Tuning a nanobody against ribosomal protein bS6

The surface this nanobody covers is mostly the face of a beta sheet on small ribosomal subunit protein bS6 (Terrabacteria group), along with some adjoining loop residues. It mixes aliphatic and aromatic side chains with acids and lysines. Plausible as they may look, all structures and binding effects here are computed, not measured.

Target sequence: MRKYETVFIVNPDLDDEATEAVVEKILDTINNTKGEVVKADKWGTKKLAYEVQDYKAGYYTVVNFKGEAETVDELERVYRITDTILKFLILKDEE

Starting nanobody: DVQLQASGGGSVQAGGSLRLSCVASQNLSRFQLLGWYRQVPGSQRERVALILFGAPVYAGSVEGRFTISRDNAKNSIYLQMNNLKPEDSAVYYCRAGRTRIYWGQGTQVTVSS

Computed backbone of the complex, before any changes:
């Protein structure tokens, strides 16, 4: 497995339950593709530098995980099709 | 390959100020994650202040006292640290991410009471 960090921003207008469901979907994606979540750090709602889809803020989560190429490919696919995710990054944390 | 060089650490008394600098070997505009982490011996590195997607975000323990900024013309990021406390003593690392994470060498900050 290789180490990764992903950062994603969730639509700030979701209630707490819906926000948690989006975060859980991302964590489950990692765990279900031969990955291992190391740490999930919920930073909450923060201002954006510019509007994204007419939003001026977003709910930030940072996840450190270990995974395979399959893990990253599926995570990227899920991000792209999940309308409540406004922005994301996936970065290698190795070495 | 990206190289990051951090500087500006030192010793100050509580209540003092320091400004950390980090110079990148490449244009910062290509990075969507830039920031500062710190580490006390025996602990994990902790996030201090980041610029994520162009917006600054701070750890709660430093909010209101620290300011992160960048100067794209100088390929530099800065951390202005005001009202320093002994618990801010740590090795500070700059960090940048584009497709992978790059770390600078640490710079020691020591705050004495």
């Amino acid at each position: 497995m290789r180490k990764y960090e992903t950062v994603f921003i969730v639509n700030p207008d979701l209630d707490d339950e819906a926000t948690e469901a989006v975060v859980e979907k991302i964590l489950d994606t990692i765990n279900n593709t031969k990955g291992e979540v190391v740490k999930a750090d919920k930073w909450g709602t923060k201002k954006l530098a510019y509007e994204v889809q007419d939003y001026k803020a977003g709910y930030y989560t940072v996840v450190n995980f270990k995974g395979e190429a399959e893990t990253v490919d599926e995570l990227e696919r899920v991000y792209r099709i999940t309308d409540t995710i406004l922005k994301f990054l996936i970065l290698k944390d190795e070495e | 390959d990206v190289q990051l060089q951090a500087s500006g650490g030192g010793s100050v008394q509580a209540g003092g100020s320091l400004r950390l600098s980090c110079v990148a070997s490449q244009n910062l505009s290509r990075f969507q994650l830039l920031g500062w982490y710190r580490q006390v011996p025996g602990s994990q590195r902790e996030r201090v202040a980041l610029i994520l997607f162009g917006a600054p975000v701070y750890a709660g323990s430093v909010e209101g006292r620290f300011t992160i900024s960048r100067d794209n013309a100088k390929n530099s990021i800065y951390l202005q640290m005001n009202n320093l406390k002994p618990e801010d003593s740590a090795v500070y690392y700059c960090r940048a991410g584009r497709t992978r994470i790059y770390w600078g060498q640490g710079t020691q900050v020591t705050v004495s009471s």

Numbering is sequential along each chain and follows no antibody scheme. Each mutant is built on and compared with the reference, meaning the best design so far.

L52V/F53W/V57S, all in CDR2, makes the nanobody more likely to bind, by the model. Phe53 lies against the target's Ile9, Lys87, Phe88 and Leu89, and the larger Trp keeps these while reaching Val7 and Tyr60. The shorter Val52 holds the target's Trp43 and Tyr60 but leaves Val7, and Ser57 keeps Trp43 but leaves Lys46. Better coverage by the indole is a reasonable explanation, though the changes come together and none can claim the credit. This becomes the reference.

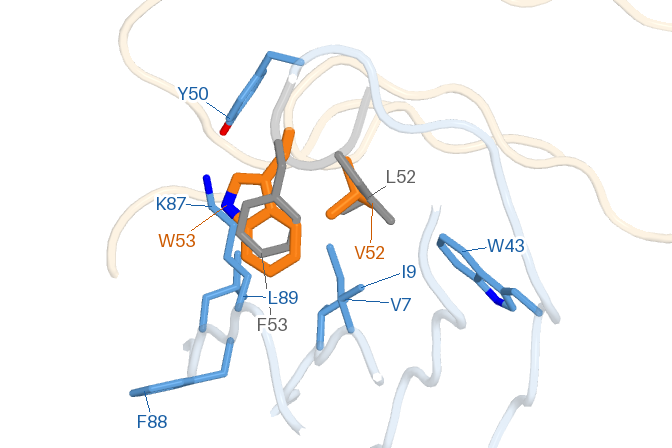
F53W and L52V near target Val7, Ile9, Trp43 and Leu89, with old side chains gray, new ones orange and target residues blue. Each close-up shows one of several predicted models, with close polar atoms joined by dashes; the description keeps to bonds found in a majority of the models.

G97L, in CDR3, leaves the design far less likely to bind, by the model. Gly97 only grazes the target's Leu91, and with Leu there the complex cannot be placed reliably. Perhaps there is no room, or the loop needs glycine's backbone freedom.

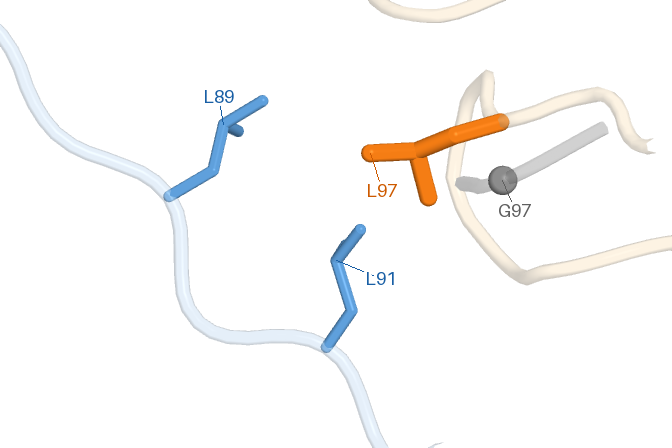
G97L beside target Leu89 and Leu91.

With A55V in CDR2, the model rates binding more likely. Ala55 just brushes the target's Lys47, Ala49 and Tyr60, whereas Val rests against Lys46, Leu48 and Tyr60. The binder's Val52 also gains a backbone hydrogen bond to Tyr60. A small branched side chain seems to fill space that Ala leaves empty, and Val55 is carried forward.

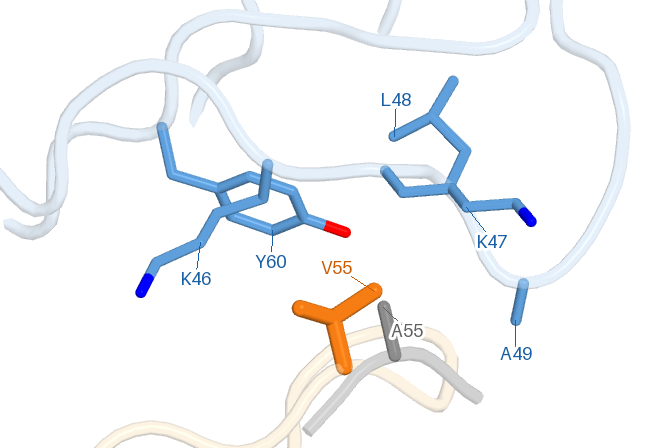
A55V among target Lys46, Leu48 and Tyr60.

V52Y/R98M/I101Y, spanning CDR2 and CDR3, is much less likely to bind, by the model. Tyr52 hydrogen-bonds to the target's Glu5 but gives up Val52's packing and backbone bond with Tyr60. Met98, like Arg, hardly meets the target. Tyr101 loses Ile's contact with Glu5 and adds hydrogen bonds to Asp93 and Glu94, while the binder's Arg100 ends up near a like charge, the target's Arg2. The blame cannot be divided, but new hydrogen bonds evidently do not guarantee a gain.

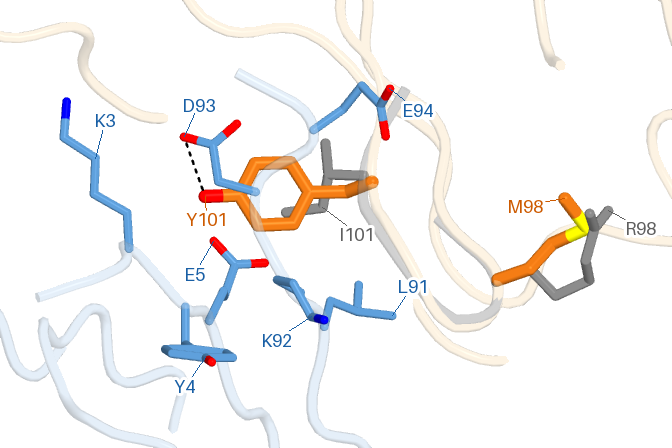
I101Y and R98M with target Glu5, Leu91, Lys92, Asp93 and Glu94.

For V55W, the modelled likelihood of binding drops sharply. Trp keeps the target's Leu48 and Tyr60, leaves Lys46, and spreads to residues including Ile9, Tyr50 and Lys87. Meanwhile the binder's Trp53 loses Tyr60 and its Val52 loses Val7. The new ring probably crowds its own neighbors, so Val looks like the better size.

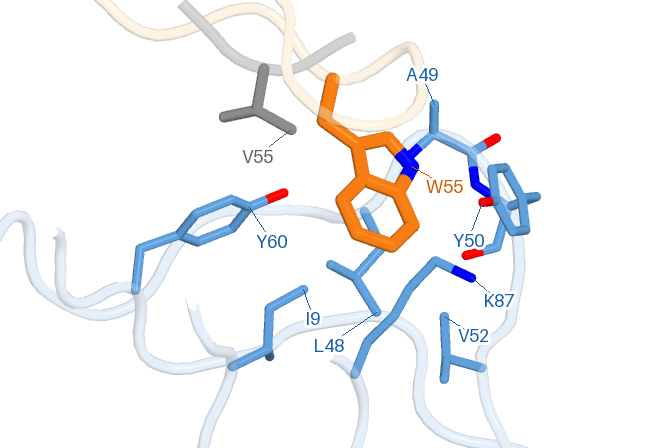
V55W with target Ile9, Leu48, Tyr50, Tyr60 and Lys87.

W53I also makes binding far less likely in the model. Ile still meets the target's Ile9, Tyr60, Lys87 and Leu89, and adds Tyr50 and a backbone hydrogen bond to Tyr60, but Val7 and Phe88 are lost. This broad patch appears to need a broad, flat side chain.

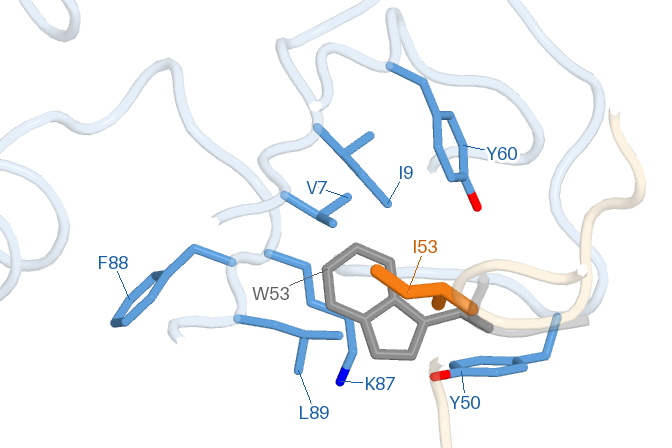
W53I over target Val7, Ile9, Tyr60, Phe88 and Leu89.

G97K gives a nanobody the model considers much less likely to bind. Glycine's light touch on the target's Leu91 is replaced by no dependable arrangement at all. Since Leu does the same, the trouble is probably not charge alone.

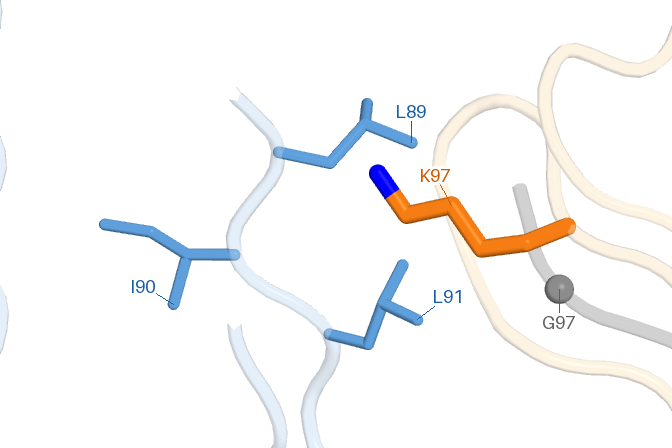
G97K beside target Leu89, Ile90 and Leu91.

W53L is far less likely to bind, by the model. Of Trp's partners on the target, Leu retains only Lys87 and Leu89, and the binder's Val52 loses its backbone bond to Tyr60. Together with Ile, this suggests that hydrophobicity cannot substitute for the ring's reach.

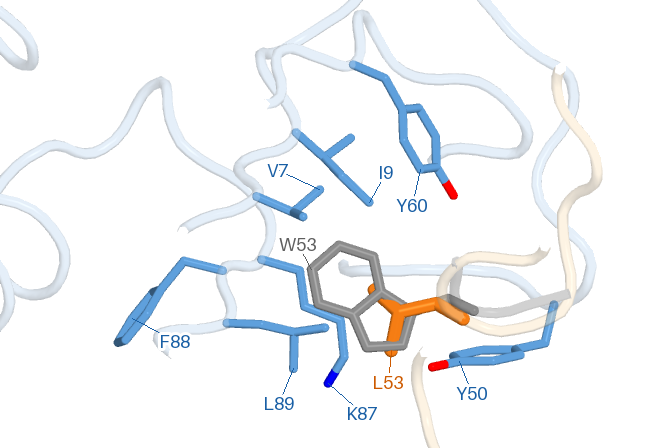
W53L over target Val7, Ile9, Tyr60, Lys87 and Leu89.

S57D raises the modelled chance of binding. Ser57 simply leans on the target's Trp43. Asp keeps that contact, hydrogen-bonds to Trp43, and both touches Lys46 and forms a salt bridge with it. A carboxylate suits a spot flanked by an indole and an amine, which likely explains the gain. The binder's Trp53 also picks up the target's Tyr50, and this mutant is the new reference.

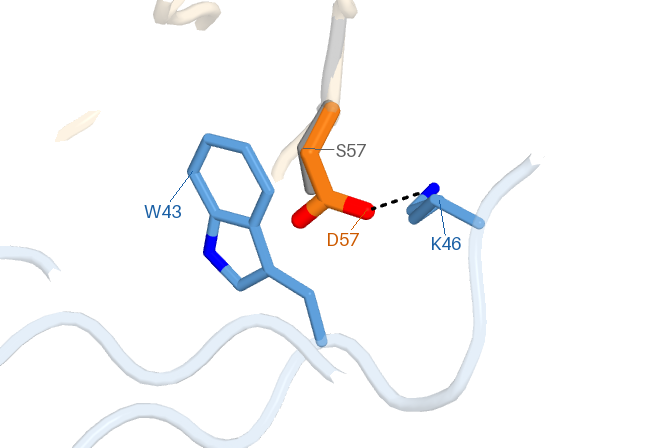
S57D next to target Trp43 and Lys46.

G97A is less likely to bind, by the model. The methyl group makes proper contact with the target's Leu91, but the binder's framework Arg47 loses its salt bridge to Asp41, and its Ile101 leaves Glu5. Even this small addition may shift how the nanobody sits.

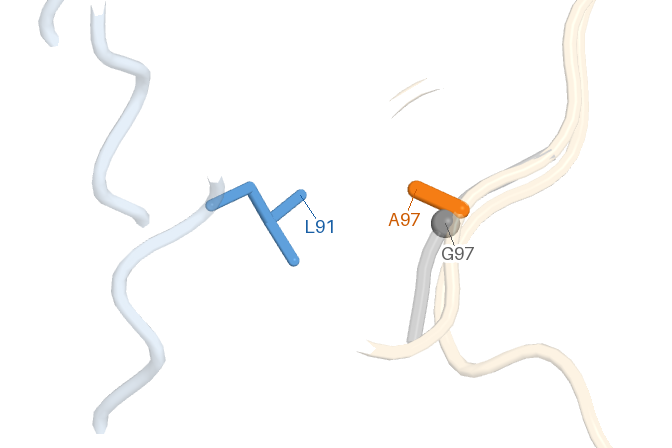
G97A against target Leu91.

L33Y, in CDR1, lowers the predicted likelihood of binding. Leu33 rests on the target's Leu91, and Tyr keeps that while adding Val7 and a hydrogen bond to Glu5. However, the binder's Gln32 comes off Leu89 and its Trp53 off Tyr50. The ring may be too bulky to fit without moving its neighbors.

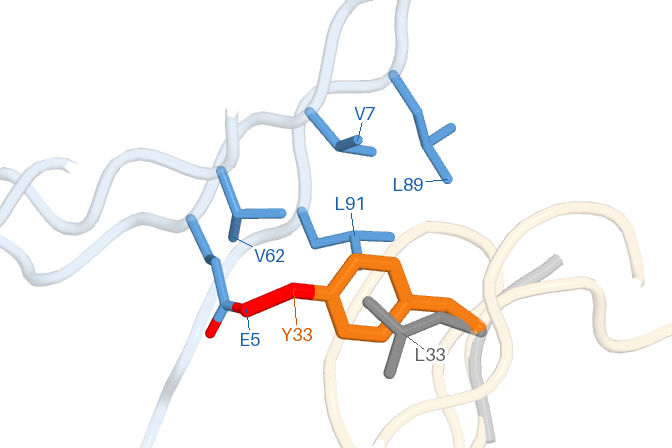
L33Y with target Glu5, Val7, Leu89 and Leu91.

Combining W53L/T99Y/I101M makes binding much less likely, by the model. In the reference, Trp53 covers its hydrophobic patch, while Thr99 and Ile101 in CDR3 bond backbone to backbone with the target's Lys92. The mutant yields no trustworthy complex to compare. W53L is already very costly alone, so little can be said about the CDR3 changes.

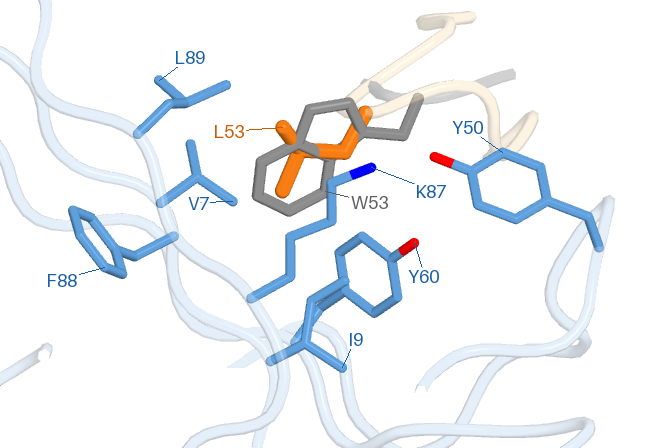
W53L with target Val7, Ile9, Tyr60, Phe88 and Leu89.

With L50R in CDR2, the model finds the design less likely to bind. Leu50 sits on the target's Trp43. Arg stays there, reaches Val62 and forms a salt bridge with Asp41, but the binder's Asp57 loses its hold on Lys46. The longer side chain seems to buy one ion pair at the expense of another.

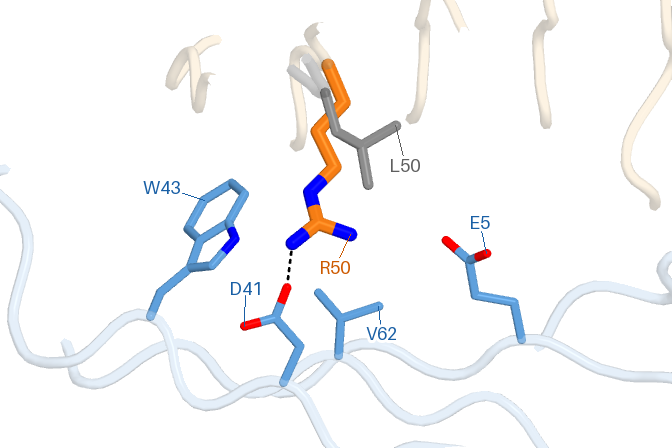
L50R with target Asp41, Trp43 and Val62.

G97S reduces the modelled chance of binding. Like Ala, Ser presses on the target's Leu91 where Gly barely does. The binder's Val52 loses Val7 and its bond to Tyr60, and its Trp53 loses Tyr50. Small side chains cost less here than large ones, which is consistent with a tight space.

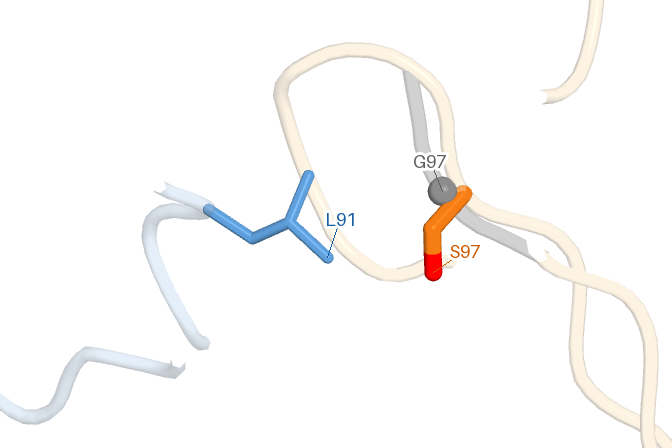
G97S against target Leu91.

R98Y is about as likely to bind as the reference, by the model. Both Arg and Tyr only skim the target's Leu91, so this CDR3 side chain probably contributes little. The binder's Trp53 loses the target's Tyr50 here too, suggesting that contact is dispensable. The reference stays.

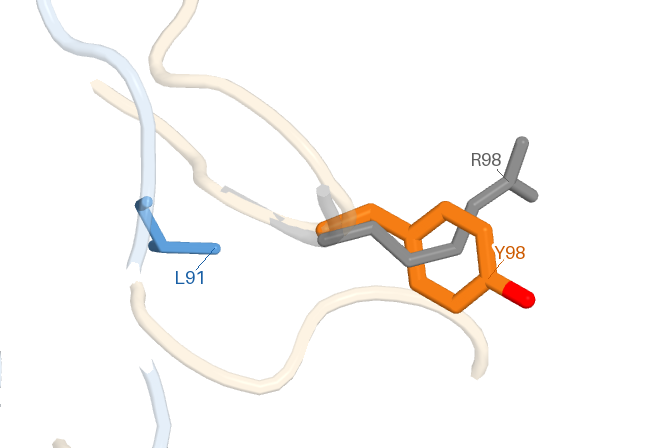
R98Y near target Leu91.

L50Y comes out less likely to bind, by the model. Tyr keeps Leu's contact with the target's Trp43, adds Val62 and hydrogen-bonds to Glu5, but the binder's Val52 loses its backbone bond to Tyr60. As with Arg, a larger residue here appears to unsettle the rest of CDR2.

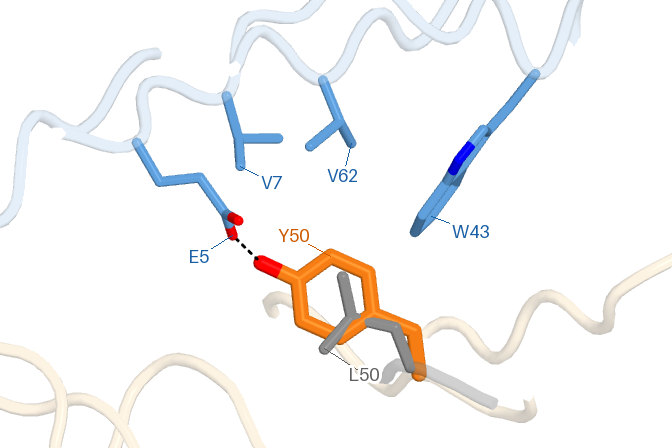
L50Y with target Glu5, Trp43 and Val62.

The best design overall is the S57D mutant, which carries L52V/F53W/A55V/V57D relative to the start. By the model it is far more likely to bind than the starting nanobody, and its interface is predicted with confidence.

Final nanobody: DVQLQASGGGSVQAGGSLRLSCVASQNLSRFQLLGWYRQVPGSQRERVALIVWGVPDYAGSVEGRFTISRDNAKNSIYLQMNNLKPEDSAVYYCRAGRTRIYWGQGTQVTVSS

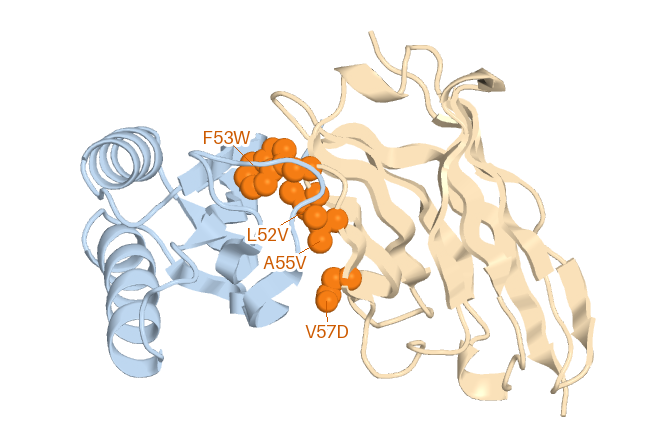
The whole final complex, with the target pale blue, the binder pale orange and side chains that differ from the start as orange spheres.

For this target, the predictions favor a closely fitted CDR2. That means Trp at 53 across the target's Val7, Ile9, Tyr60 and Lys87 to Leu89, a modest hydrophobe such as Val at 55, and Asp at 57 facing Trp43 and Lys46. Leu50 and Val52 cover the target's Trp43, though Val52 is never tested alone. Around this core, the binder's Leu33 rests on Leu91, its Arg47 and Arg95 pair with Asp41 and Glu5, and the backbone of its Thr99 and Ile101 bonds to Lys92. Position 97 is best left as Gly, while 98 tolerates Tyr. The predictions argue against Ile or Leu at 53, and against extra bulk at 33, 50 or 55, where new contacts come at the cost of existing ones.